Designing a minibinder against a quercetin dioxygenase-like cupin protein

The target was a quercetin dioxygenase-like cupin family protein from Actinomycetes.

Target sequence: MDIELVTAADGELIDNGLLQIRIIEDGSNTGHRLGITEVRLGPAAAGPPQHLHRSHEETFYVVSGRVRFTSGQRHADLTAGGLVTAPIGVPHTFANPDTERGAVLLVTYTPDRYIGYFRDMARLDCGVDGLHESAYLELMSRYDTEPFPPR

Starting binder: MSRLENYKFTPEQLAELREAVVADLRQQGMSPSNIEAIERMPEEELDRYLKRNRFQLPFYLVLIRMR

Predicted complex (target, then binder):
């Protein structure tokens, strides 16, 4: 078999409330050079606070709806067909400013390693003996990911 | 495996997390009604909201510690 097929009904779903992630290509079919997710944003859904990655770049292609991208103090709303590139070291985040309609992004990761963050986060829980903040900090550090606080 | 649902945020933690979420939504230019929804959210509902939105939670926790 020379090609790999993933239909709309396939993929690894990670339900995260208003920000739902479907892993379409985890890099296993690309020699770990490329990972791909579909991200569905519910109405008014926000991604994480601004952050940056030190070990991979991302692209965000707007499949449908309207998505607000933020980098530093700059904002831009894009609709279907639009693309944002977040190079290594460049702060970014995204949100759905529409209070009534959802939005869909196709997100690429070069290389694929960051796909592991979604899987590890889905498995990471606070125990009954307390909130394990150091585990969350370690997870972000493991994937070379840093917050970019507002000024 | 422990689940985040078994952890209960303290009122102090929830106050800090609420402020972090609100500040983030303002920075992103979200609508006043979206921001007000978080500002008015009862503690138990906010606790559930944070736990349901697990991808974002670590970022808020780190930001709180950087203050």
């Amino acid at each position: 078999m020379d090609i790999e097929l993933v239909t709309a009904a396939d993929g690894e779903l990670i339900d995260n409330g208003l920000l739902q992630i479907r892993i379409i290509e985890d890099g296993s079919n690309t020699g770990h050079r490329l990972g791909i997710t579909e991200v569905r944003l519910g109405p008014a859904a926000a991604g994480p606070p601004q952050h940056l990655h030190r070990s991979h770049e991302e692209t965000f292609y707007v499949v449908s709806g309207r998505v607000r991208f933020t980098s530093g103090q700059r904002h831009a709303d894009l609709t279907a067909g639009g693309l944002v590139t977040a190079p290594i070291g460049v702060p970014h985040t995204f949100a759905n400013p529409d209070t009534e309609r959802g939005a869909v992004l196709l997100v690429t990761y070069t290389p694929d390693r960051y796909i592991g963050y979604f899987r590890d986060m889905a498995r990471l829980d606070c125990g009954v003996d307390g909130l394990h903040e150091s585990a969350y900090l370690e997870l972000m550090s493991r994937y070379d990911t840093e917050p970019f606080p507002p000024r | 495996m422990s689940r985040l649902e078994n952890y209960k945020f303290t009122p102090e933690q929830l106050a800090e997390l609420r402020e972090a979420v609100v500040a983030d939504l303002r920075q992103q230019g979200m609508s006043p009604s979206n921001i007000e929804a978080i500002e008015r959210m009862p503690e138990e509902e906010l606790d559930r909201y944070l736990k349901r939105n697990r991808f974002q939670l670590p970022f808020y926790l780190v930001l709180i510690r950087m203050r």

All structures and binding effects described here came from computation, not measurement.

1. We began with R3E and Y60H, and predicted affinity went down. In the binder's opening loop, position 3 moved from the target's D125 to G127 and V128, while H60, in the last helix, kept the tyrosine's contact with target P49. Acidic D125 may have disfavored a nearby glutamate, but the substitutions were not tested separately.

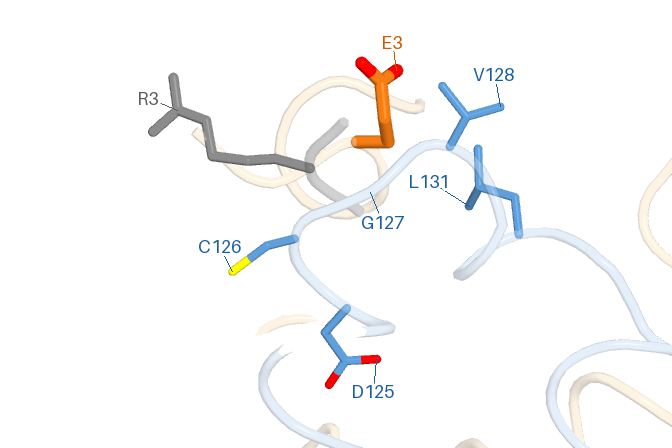
R3E near target D125, G127 and V128, with the old side chain gray, the new one orange and target residues blue. These views use one predicted model apiece and draw its polar contacts as dashes; a bond that most other predictions lack is treated as absent in the text.

2. Following the loop substitutions F9L and R54Y, the complex showed roughly unchanged predicted binding. L9 let go of target L131. Y54 traded arginine's hydrogen bonds to target N16 and A122 for contact with A46. The binder also shifted, and new contacts may have offset the losses. We kept the starting sequence.

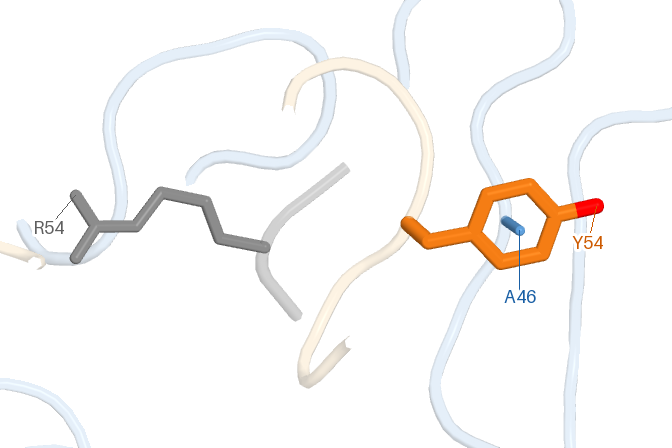
R54Y beside target A46, with the old binder laid onto the new pose.

3. Put simply, D24H and R65G made the binder stick more tightly in the prediction. In the first helix, aspartate had only rested against target P49; histidine added P48 and a hydrogen bond to the G47 backbone. Near the binder's end, G65 gave up a salt bridge to target E133. The histidine's fit was a plausible but unisolated cause, and both substitutions entered the working design.

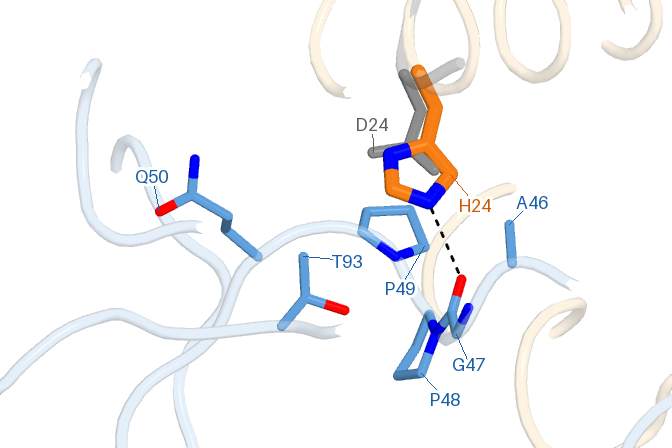
D24H beside target G47, P48 and P49.

4. With Q27H installed, the model gave us a far superior binder. One turn along from H24, glutamine had hydrogen-bonded to target Q50, G72 and H75. Histidine kept the bond to the G72 backbone and lay against Q50, T70 and P150. A flat ring that could both pack and hydrogen-bond apparently suited this partly polar patch. Q27H joined the working design.

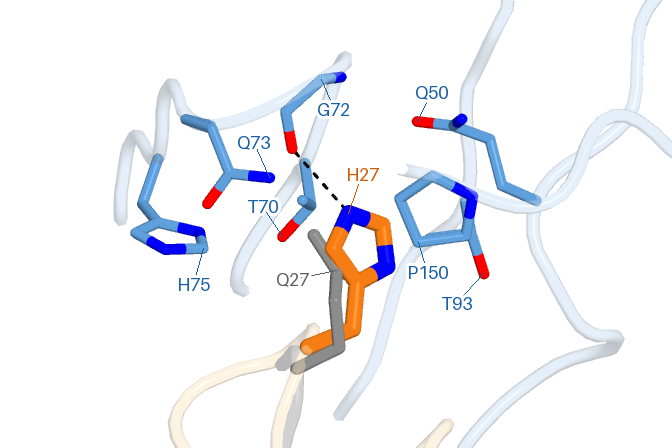
Q27H among target Q50, T70, G72, H75 and P150.

5. In the calculations, Q13E was predicted to weaken binding. Neither side chain at this first-helix position made lasting contact with the target. Elsewhere, the binder's R3 and L4 lost hydrogen bonds while H24 and H27 gained some. The contacts offered no direct explanation, and we kept Q13.

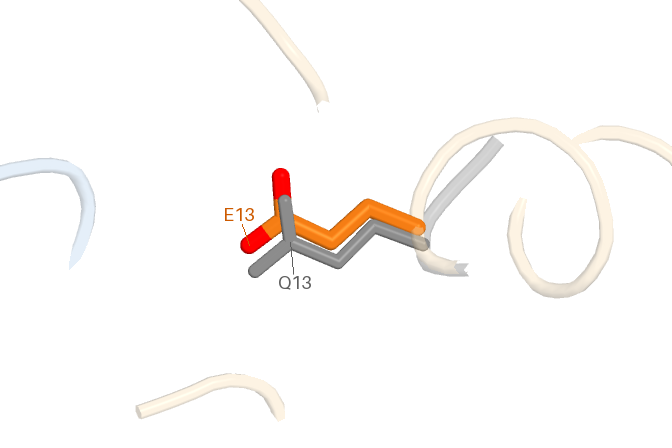
Q13E, with no target residue close enough to be drawn.

6. With F55I in place, the binder was predicted to underperform the working design. In the loop before the last helix, phenylalanine had filled a largely hydrophobic pocket of target I14, N16, I21, F118, M121 and A122. Isoleucine kept the backbone hydrogen bond to N16 but touched only N16, I21 and F118. It probably filled the space less well.

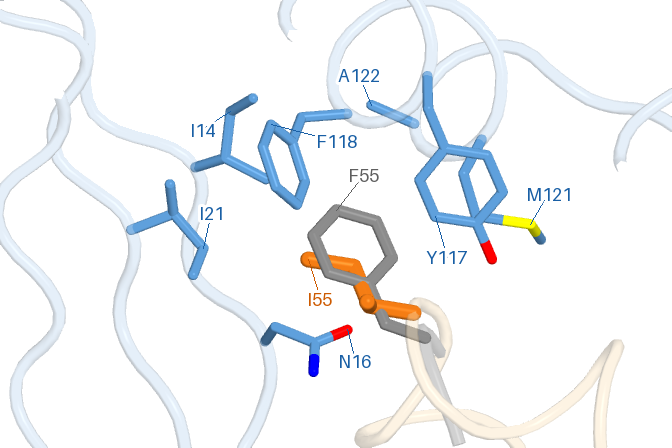
F55I among target I14, N16, I21, F118, M121 and A122.

7. Predicted affinity for the L63K variant fell sharply. Leucine, in the last helix, had nestled against target P49 and P149, whereas lysine found no stable partner. Proline rings offer a nonpolar surface, which likely gave a flexible, charged side chain little reason to stay.

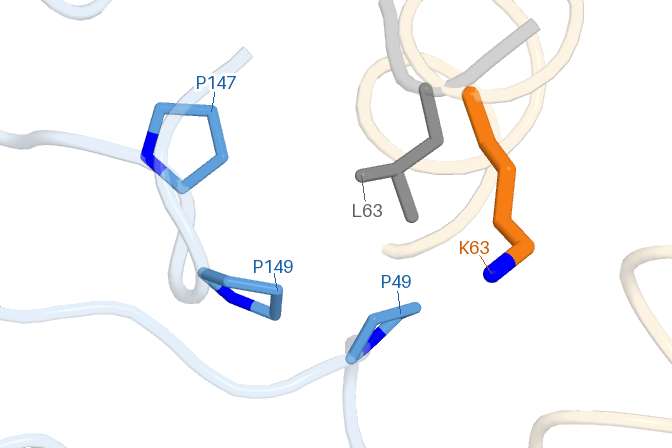
L63K near target P49, P147 and P149.

8. Following S2T and R54P, the modelled complex showed impaired binding. Position 2 only grazed target D125 either way. P54 touched target D15 but lost the backbone hydrogen bond to N16, and the binder's R52 lost its bond to G17. Proline may have distorted this loop. Design 2 had lost the N16 bond without a net penalty, so that loss alone was an incomplete explanation.

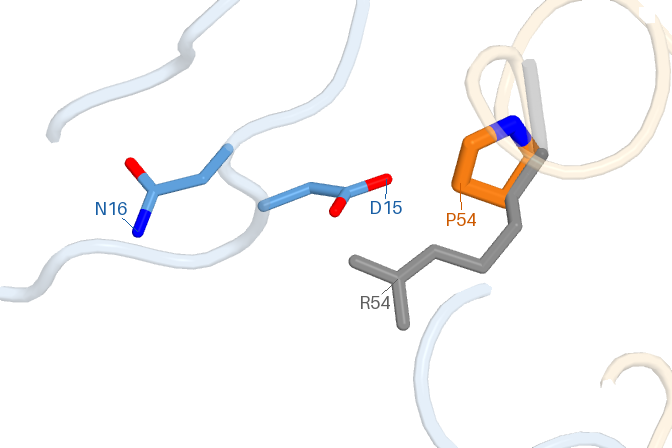
R54P beside target D15 and N16.

9. Combining Q13E and F55I made the binder stick less tightly in the model, as each had separately. E13 again stayed clear of the target. This time I55 reached most of phenylalanine's partners, plus target Y117, while the binder's R3 and L4 lost hydrogen bonds to D125 and C126. Touching the pocket's walls evidently did not guarantee an equally good fit.

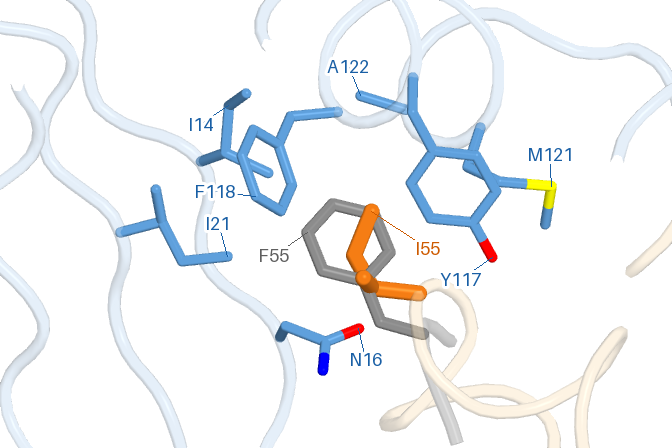
F55I among target I14, N16, I21, Y117, F118 and M121.

10. With Q28E installed, we had a predicted inferior binder. At the end of the first helix, glutamine had lain against target T93 and F94 and hydrogen-bonded to the F94 backbone. Glutamate turned to T70 instead, keeping the backbone bond to R68. Unlike an amide, a carboxylate cannot donate a hydrogen bond, which may explain the move.

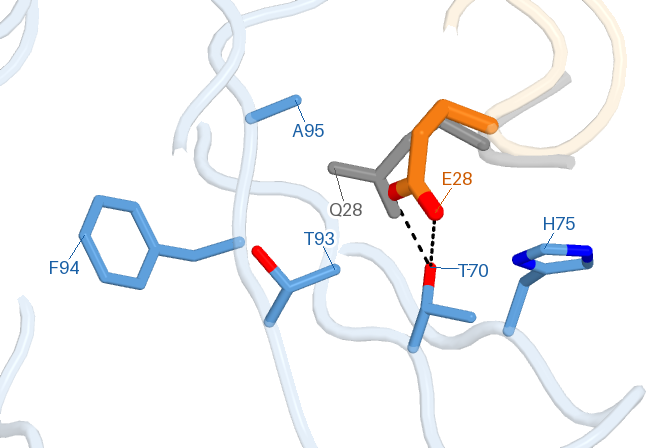
Q28E near target T70, T93 and F94.

11. Together, L4F and N53L were predicted to weaken binding greatly. F4 spread from target L131 onto M121, C126 and Y136, but its backbone bond to D125 disappeared, as did neighboring R3's hydrogen bonds. L53 could not reproduce asparagine's bond to the target's L18 backbone. Extra hydrophobic contact seemingly did not repay these losses, though either loop substitution could have been responsible.

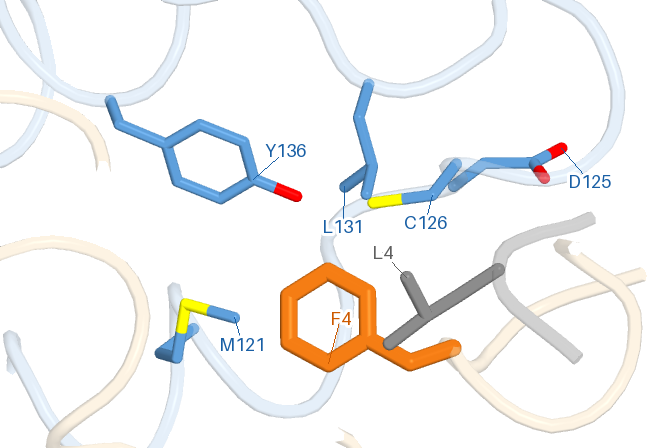
L4F among target M121, D125, C126, L131 and Y136.

12. With L4V and F55E in place, the binder fell far below the working design in predicted binding. V4 retained target L131 but lost the backbone bond to D125. E55 touched only N16, L19 and F118 and lost its backbone bond to N16. A charge in this greasy pocket was probably costly, although L4V may have contributed.

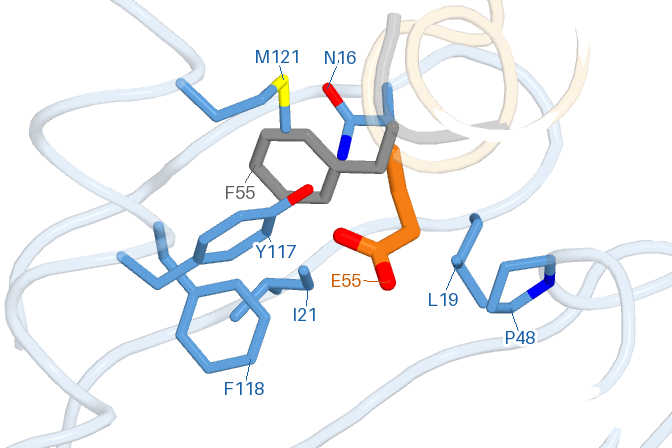
F55E among target N16, L19, I21, F118 and M121.

13. Predicted affinity for the P58W variant dropped steeply. Early in the last helix, proline had tucked against target M121 and Y136. Tryptophan additionally reached L124, L131, A135 and L139, yet the binder's H24 lost P49 and T93, and L4 lost its bond to D125. The bulky ring probably pushed the rest of the interface out of register.

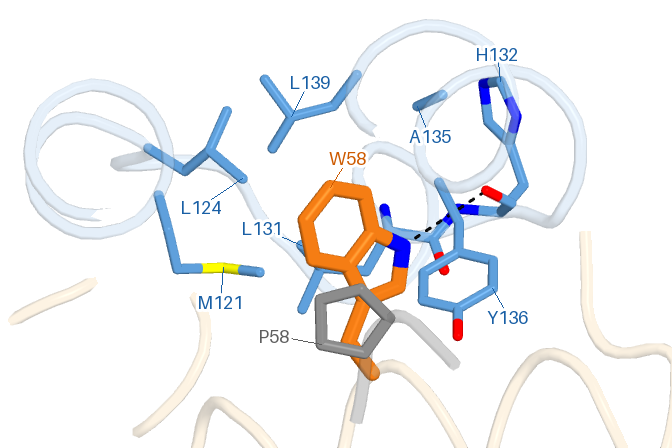
P58W among target M121, L124, L131, A135, Y136 and L139.

14. Following Q28K, predicted binding was impaired. Lysine kept glutamine's hydrogen bonds to target R68 and F94 and added others to G47, P48 and T93. However, the binder's H24 lost T93, and Q56 lost its bond to N16. With both charges now disfavored here, I would infer that this snug site preferred a neutral amide.

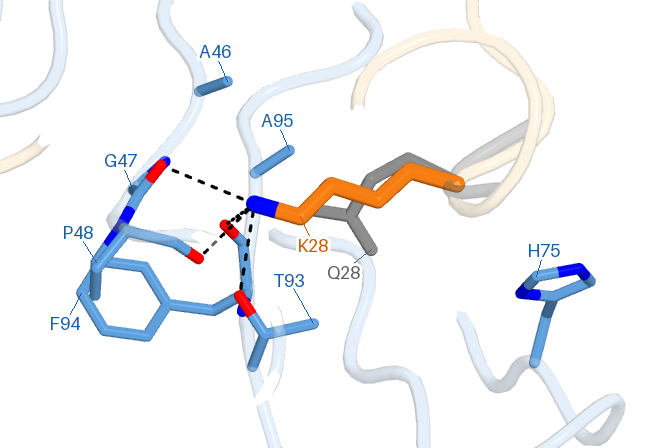
Q28K among target G47, P48, T93 and F94.

15. In the model, R3L and G65S made the binder stick far less tightly. Arginine had hydrogen-bonded to target D125 and C126 and lain against C126 and V128; leucine merely rested on D125. S65 made firmer contact with target E133 than glycine had. Losing the opening loop's polar anchor seemed the likelier cause, but was not isolated.

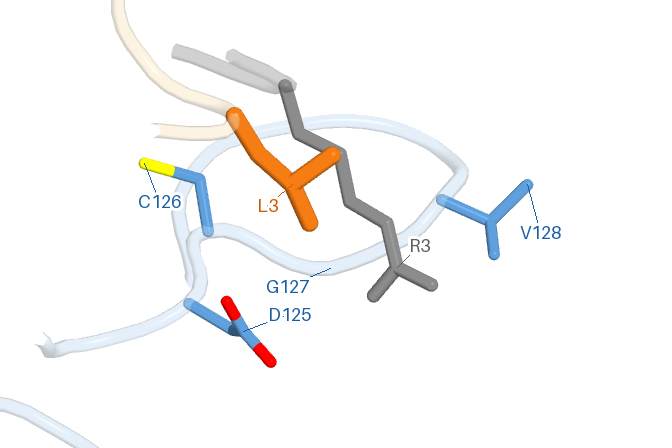
R3L near target D125, C126 and V128.

16. With F59M and L61R installed in the last helix, the prediction was a far inferior binder. F59 had sat among target P48, P49, H51, M140 and P147, and L61 against L131 and Y136. The variant could not be placed reliably, so its contacts were unknown. Removing a ring and adding a charge may have undermined this hydrophobic face.

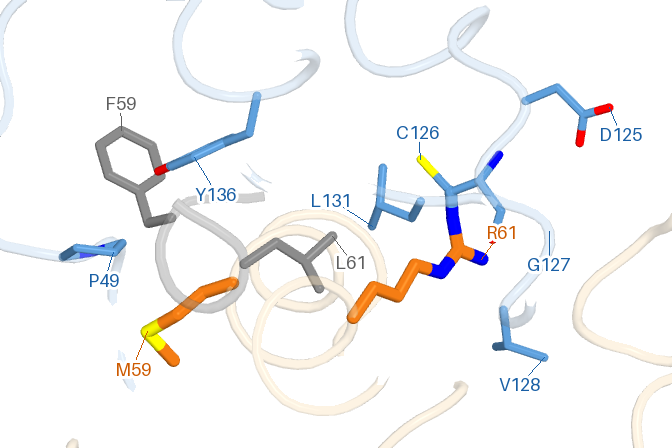
F59M and L61R with target residues including P49, L131 and Y136.

The best overall was design 4, carrying D24H, Q27H and R65G. It was predicted to bind far better than the start, with a confidently modelled interface.

Final binder: MSRLENYKFTPEQLAELREAVVAHLRHQGMSPSNIEAIERMPEEELDRYLKRNRFQLPFYLVLIGMR

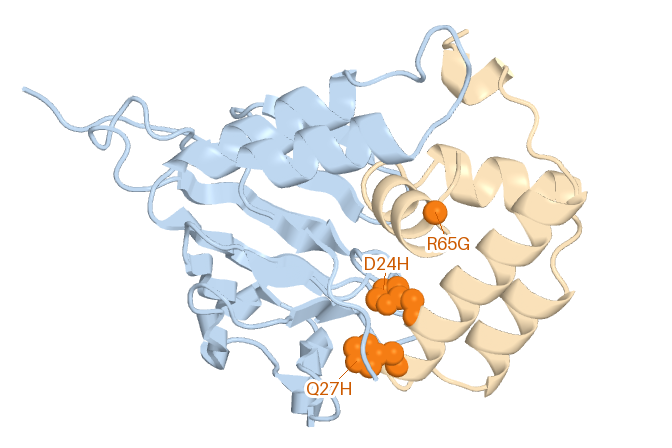
The final complex, with the target pale blue, the binder pale orange and side chains that differ from the start as orange spheres.

So what did this target want? The predictions favored a hydrophobic core: an aromatic ring at binder position 55 by target F118 and M121, a compact proline at 58, and leucine at 63 against target P49 and P149. Binder F59 and L61 also appeared important, though they were only changed together.

Around that core, the predictions favored histidine at binder position 27, probably histidine at 24, and neutral glutamine at 28. The binder's R3, L4 and N53 supplied hydrogen bonds that seemed worth preserving, on the evidence of paired substitutions. The things to avoid were charge on the hydrophobic face or at 28, a smaller side chain at 55, and bulk at 58, even when a substitution brought more local contacts.